Target, a bacterial ArsR family transcriptional regulator: MNDFSQQFHAISDEKRQQILAHLEEKPRCVNEIVDLFQLSQSAVSKHLSVLKNAGLVEGNRSGQNVIYSLNHETLRCCCREFFQKFQCCNKLFSGKRSETL

Starting design, a helical minibinder of 93 residues: SDEELEEMIKRFVKEFGNSADFFRAFRFFLRFLKRSGDPEFVDAILDNPEFIELLLEEFPDSEDEEILREAKLLREEFERLRERFRRRRRRRH

Co-folded model of the target and the binder:
């Protein structure tokens, strides 16, 4: 039950944005993320928990590691919903008039 | 209209509270649009540059350094998006 407000706040942190950018490149285990940011493992795990609770990432066990991957569809939908909150953007996204430039 | 856009921005800020969080999320979504390449979304944003400027004008006198920094970063990200896709649109003609 992830709603936009939870997703919005999950994305609003600079470290979580950077984590999402690295996961967009490829799935990564916790240790790889720890190495990228020089943060403690507990700090990284807290960030990943916030992202996972918002549905923006998924964790899958692979052997003794958990591999985190970006939920691309959730992120895409979140982006669309963000811009749809502006009435002018709703008109532009629903109109085909931009094709006649 | 500019008045409708202004009112919508004010409601959005009230709903999500922290202006720095709003600018930070907005900048992230602009970067996502740049990477995703969805032409319809990119064109819609580029054809309405005034809503970024109205957004930034809504918070011009903040004493919060974090808000000022995030507003500057949002403006810079928007300009990078405009430059990247303005060149792409010209090559399509």

The site is mostly helical and largely nonpolar. It includes target F8, I11, L20, L75, C79, F82, F83 and F86, polar residues such as S12, Q17, E24 and R80, and a loop carrying L92 and F93. The binder meets it mainly through helix 2, supported by helices 1, 3 and 4. All structures and binding outcomes here are computed, not measured. Each step applies substitutions to the parent sequence, meaning the best binder so far.

Step 1 is E15R/L30A. Binder E15, in helix 1, has no stable target contact, while L30, in helix 2, rests against target F83. The pair comes out behind in the prediction. Neither new residue holds a contact, although binder A25 picks up target I11. Alanine is probably too short to cover target F83 as leucine does.

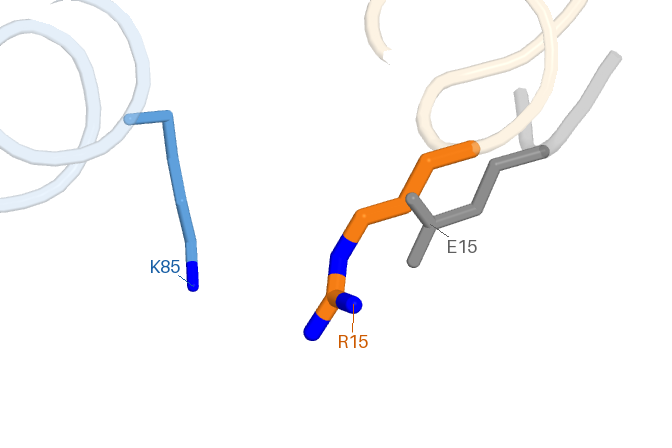
E15R near target K85, with the old binder overlaid on the new pose; old side chains are gray, new ones orange and target residues blue. Each close-up shows one of several predicted models, with close polar atoms joined by dashes; only those that persist from model to model count as bonds in the text.

Step 2, F22Q/L30Y, changes helix 2 where F22 lies against target F82 and F86, and L30 against target F83. The predicted effect is negative. The binder cannot be placed reliably, so its new contacts are unknown. A polar amide is plausibly a poor substitute for a ring between two target phenylalanines, but the tyrosine may also contribute.

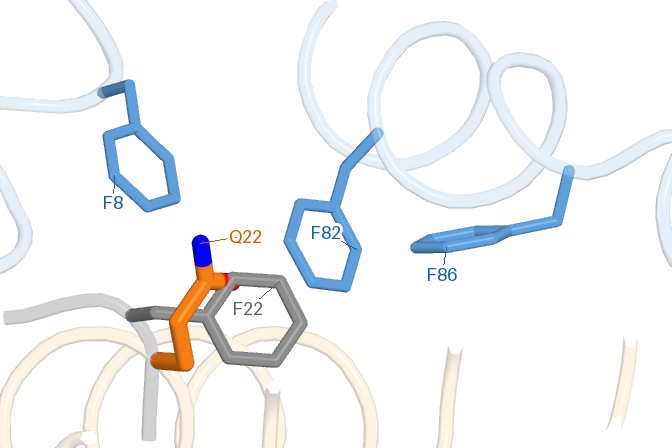
F22Q with target F8, F82 and F86.

Step 3 is F12Y/R24N/L30Y. Binder F12 touches target F4, F82 and K85, and binder L30 touches target F83. Binder R24 runs along target S12 to E14, hydrogen-bonding to target S12 and Q17. This variant falls behind in the prediction. The pose shifts, and Y12 bonds to the backbone of target F82, but N24 keeps only its backbone bond to target Q17 and Y30 merely grazes target F83. Thinner contact along helix 2 may outweigh the new bond.

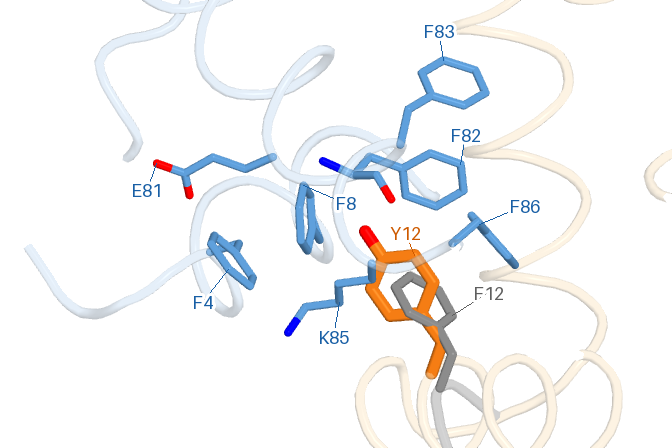
F12Y with target F4, F8, F82, K85 and F86.

Step 4, R24T/F29E/R35E, stays within helix 2. R24 lies along target S12 to E14, F29 sits among target I11, C78, C79, F82 and F83, and R35 forms a salt bridge with target E24. The prediction puts the variant behind. T24 retains only the backbone bond to target Q17. E29 brings a carboxylate into a nonpolar pocket and loses target F83, while E35 faces the like charge of target E24. Either acid could be costly.

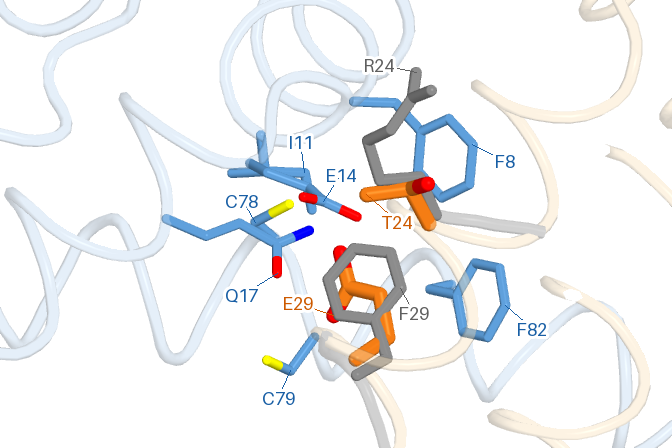
F29E and R24T with target I11, Q17, C78, C79 and F82.

Step 5 is E40S/F41Y/E70M. Binder E40 and E70 sit near the like charges of target E99 and E14, respectively, and F41, in helix 3, contacts target R80 and F93. The predicted effect is negative. Both repulsions disappear, and Y41 adds target F83 and a hydrogen bond to target Q84. However, binder R24 loses its bond to target S12, and binder R35 its packing against target E24. These mixed changes do not clearly explain the result.

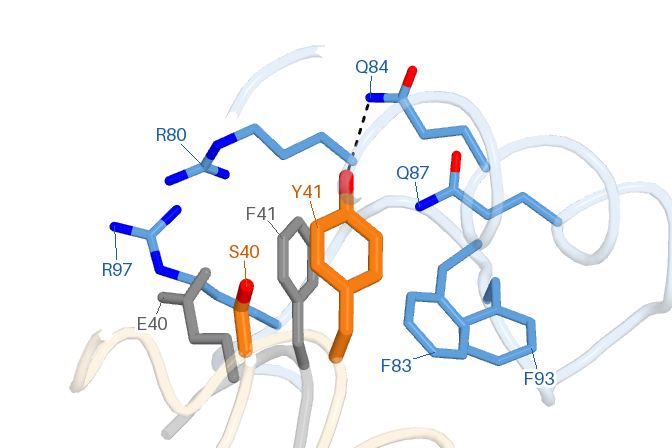
F41Y and E40S with target R80, F83, Q84, F93 and R97.

Step 6, R24T/F32Y, replaces the arginine beside target S12 to E14 and the helix 2 ring against target L75, R76 and C79. It comes out about level in the prediction, and the parent sequence stays. Y32 keeps the same partners, while T24 touches target S12 and retains the backbone bond to target Q17. The long arginine appears dispensable in this combination.

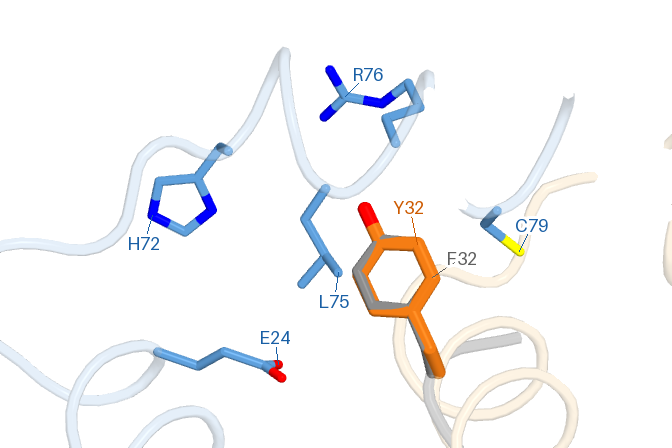
F32Y with target L75, R76 and C79.

Step 7 is F16L/A25V. F16, in helix 1, contacts target F4, S5 and F8, while A25, in helix 2, reaches only target F8. The pair comes out far ahead in the prediction and becomes the parent sequence. In a shifted pose, L16 meets target F8 and H9, and V25 fits among target F8, I11, S12 and F82. Binder D2 gains a salt bridge to target K91, and binder F51 reaches target L92. Valine's extra methyl groups likely fill space that alanine leaves open, though the two substitutions are not tested separately.

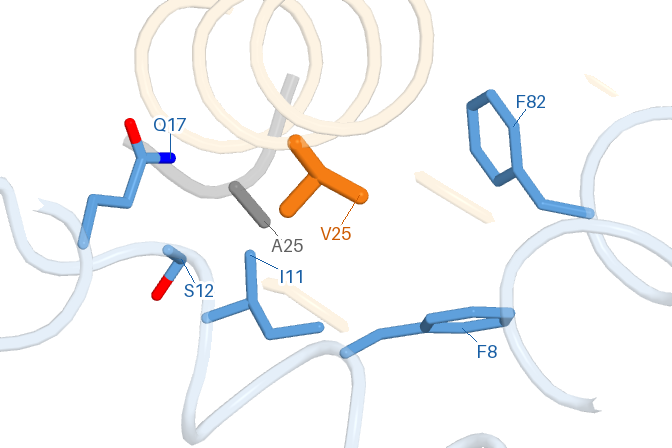
A25V with target F8, I11, S12 and F82.

Step 8 tries F28Y/L30F in helix 2. F28 lies against target I11, Q17, L20 and L75, and L30 against target F83. The variant lands behind the new parent sequence in the prediction. Y28 keeps its neighbors and adds a hydrogen bond to target E24, but F30 only brushes target F83, and contacts with target K91, L92 and F93 are lost. As with tyrosine earlier, a rigid ring may fit position 30 less well than leucine.

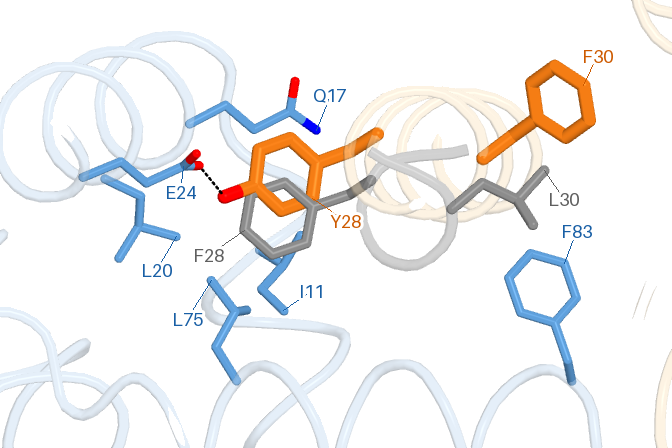
F28Y and L30F with target I11, L20, E24, L75 and F83.

Step 9 is F26M/A44N/F85Y. F26, in helix 2, contacts target F82, F83 and F86; A44, in helix 3, meets target L92 and F93; and F85, in helix 5, has no lasting contact. The predicted effect is negative. M26 loses target F86, N44 loses target L92, and Y85 stays unengaged. Both a flexible chain in place of a ring and an amide in place of a methyl may suit these nonpolar surfaces less well.

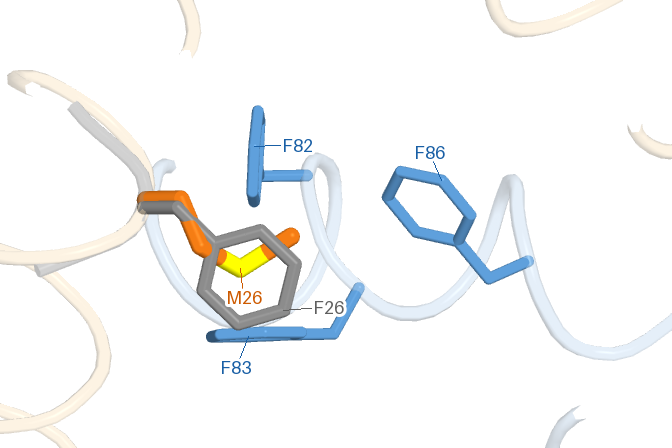
F26M with target F82, F83 and F86.

Step 10 is F41V/P49M/E50L. Binder F41 now spans target R80, F83, Q84 and F93, whereas P49, in a loop, and E50, in helix 4, have no stable partners on the target. In the prediction this set comes out behind. The pose moves, and none of the new residues holds a contact. Valine seems too short to replace the ring, and removing proline could also loosen the binder's loop.

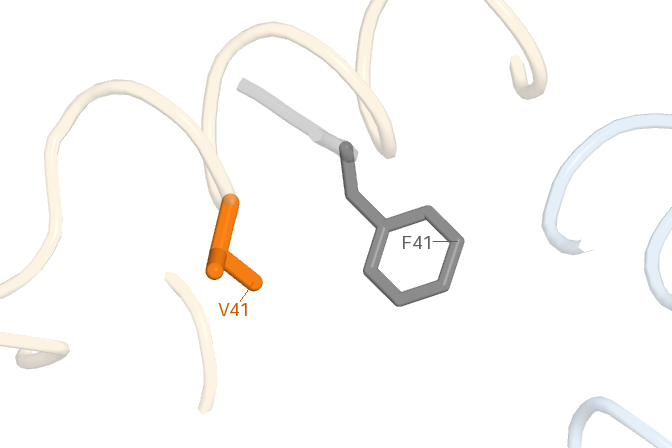
F41V, with the old binder overlaid on the new pose and no target residue near enough to draw.

Step 11 is L5R/V25A/F41V. L5, in helix 1, touches target F86, C89 and K91; V25 sits among target F8, I11, S12 and F82; and F41 covers target R80, F83, Q84 and F93. Their joint predicted effect is negative. As the binder shifts, R5 only skims target F93, A25 gives up target S12 and F82, and V41 gives up target Q84 and F93. Reduced nonpolar coverage is the likely cost.

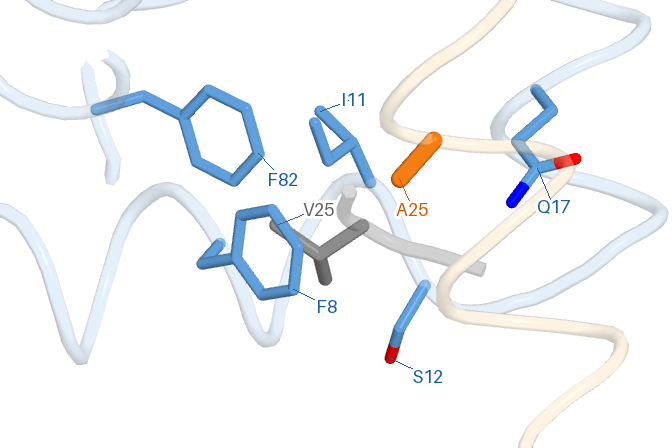
V25A with target F8, I11, S12 and F82.

Step 12, S36T/L46I/E50G, alters binder helices 2, 3 and 4 at positions without persistent target contact. It comes out ahead in the prediction, and all three substitutions join the parent sequence. The new residues hold no contacts either, so the interface does not explain the gain. A subtle adjustment of the binder's own helices is one possibility.

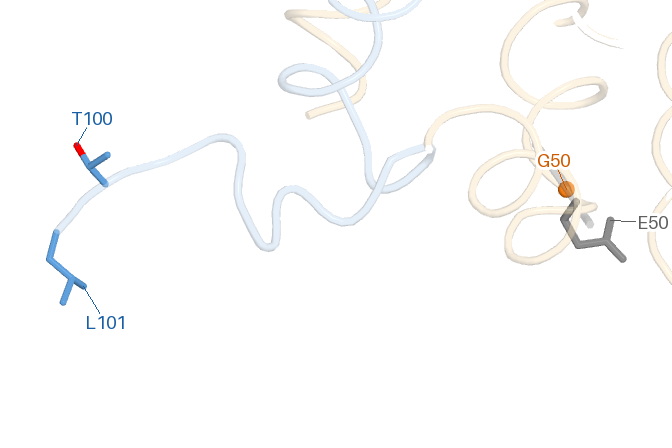
E50G with target T100 and L101.

Step 13 is L16M/D21S/F41D. Binder L16 touches target F8, D21 in helix 2 touches target S12, and F41 spans target R80, F83, Q84 and F93. The prediction places the variant behind. The pose changes: M16 keeps target F8, but binder V25 loses it, and S21 hardly reaches target S12. D41 holds no contact, even with positively charged target R80, suggesting that a short acid cannot stand in for a broad ring.

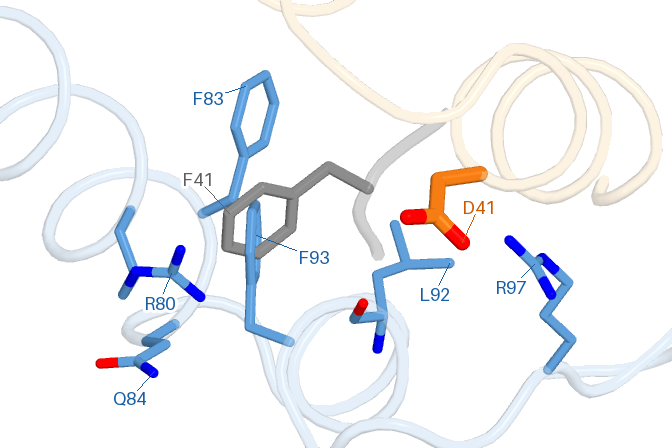
F41D with target R80, F83, Q84 and F93.

Step 14, F41V/F85Y, replaces the same ring over target R80, F83, Q84 and F93, along with a helix 5 residue off the interface. The predicted effect is negative. V41 retains only target F83, despite gains elsewhere at target H9 and L92. Since Y85 remains out of contact, the missing ring at 41 is the likelier cause.

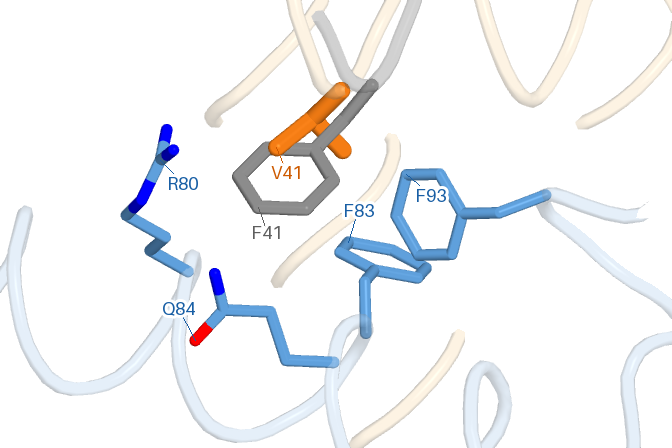
F41V with target R80, F83, Q84 and F93.

Step 15 is F26M/F32L/F41A. Binder F26 meets target F82, F83 and F86; F32 meets target L75, R76 and C79; and F41 meets target R80, F83, Q84 and F93. This variant comes out far behind in the prediction. M26 loses target F86, L32 keeps only target C79, and A41 disengages. The losses from removing several aromatic faces probably add up.

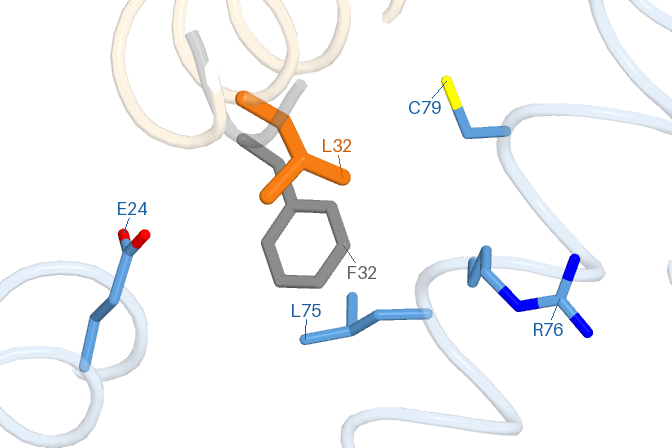
F32L with target L75, R76 and C79.

Step 16, F26M/R92K, changes the ring against target F82, F83 and F86, and a helix 5 arginine with no regular target contact. The pair trails the parent sequence in the prediction. M26 keeps all those partners this time, and binder K92 stays free. Binder R24 gains a salt bridge to target E14, while binder D38 loses one to target R80. The contacts are inconclusive, but methionine may match the aromatic cluster less closely than phenylalanine.

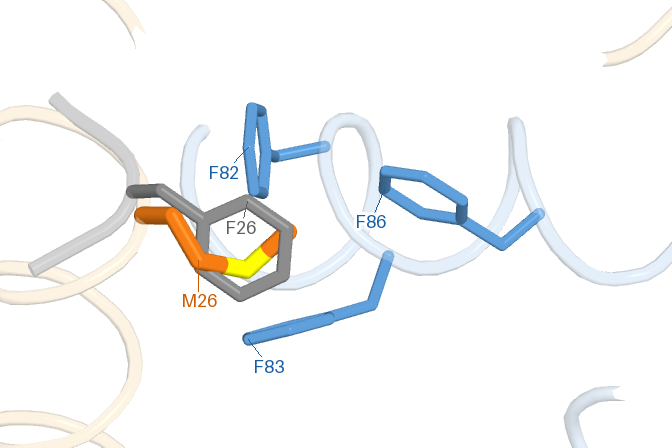
F26M with target F82, F83 and F86.

Step 17 is E15D/A44Y/F51Y. Binder E15 now hydrogen-bonds to target S5, A44 sits against target L92 and F93, and F51, in helix 4, contacts target F86, N90 and L92. The predicted effect is strongly negative. The binder moves, D15 holds no contact, Y44 meets target Q87 instead of the loop, and Y51 only grazes target F86 and N90. Added bulk may displace the binder from that loop.

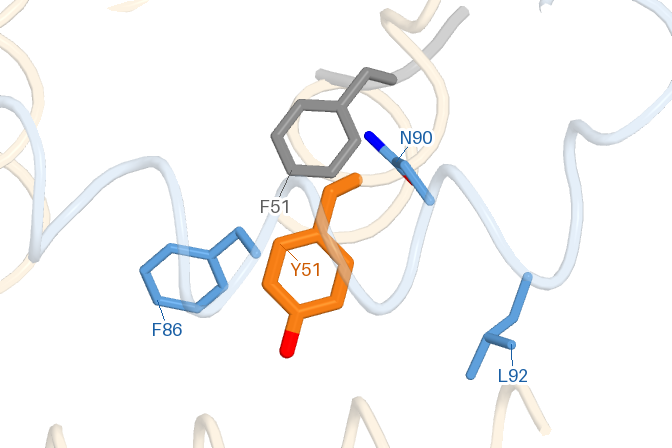
F51Y with target F86, N90 and L92.

Step 18 is L16F/A44N. Binder L16 contacts target F8, and A44 contacts target L92 and F93. The pair falls far behind in the prediction. F16 reaches target F4 as well as F8, but binder F29 loses target F8, and N44 makes only glancing contact with the loop. The restored ring may crowd the region around target F8, and asparagine again seems poorly matched to its nonpolar neighbors.

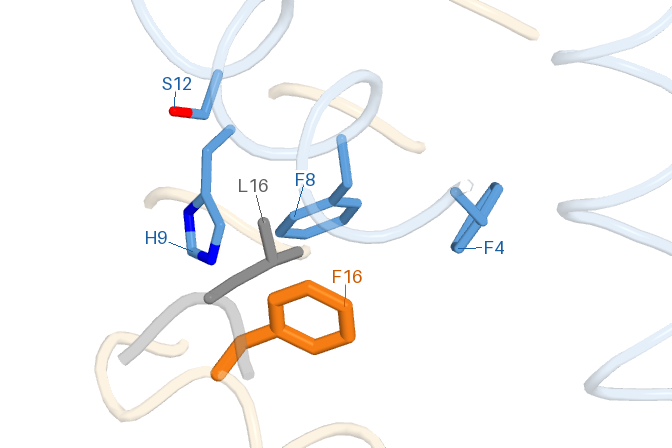
L16F with target F4, F8, H9 and S12.

The best design overall comes from step 12. It carries F16L/A25V/S36T/L46I/E50G, has a confidently modelled interface and comes out far ahead of the starting design in the prediction.

Final sequence: SDEELEEMIKRFVKELGNSADFFRVFRFFLRFLKRTGDPEFVDAIIDNPGFIELLLEEFPDSEDEEILREAKLLREEFERLRERFRRRRRRRH

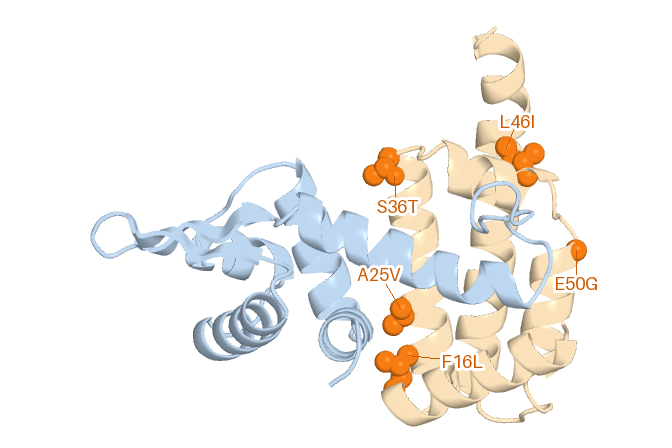
The final complex, with the target pale blue, the binder pale orange and side chains that differ from the start as orange spheres.

For this target, the predictions favor a closely fitted nonpolar face on binder helix 2. Binder F22, F26 and F29 cover the cluster of target F82, F83 and F86, while binder F28 and F32 extend toward target L75, with tyrosine apparently tolerated at 32. Valine at 25 together with leucine at 16 suits the surface around target F8, and leucine is favored at 30. Toward the target's loop, the preference is for phenylalanine at binder 41 and 51 and a small alanine at 44. At the rim, binder R35 pairs with target E24, and binder D38 and E40 with target R80.

Because every step combines substitutions, these preferences are inferences. The predictions favor avoiding polar or charged side chains at binder 22 and 29, methionine at 26, rings or alanine at 30, short side chains at 41, larger or polar ones at 44, and an acid facing target E24. An added hydrogen bond does not appear to make up for lost nonpolar packing.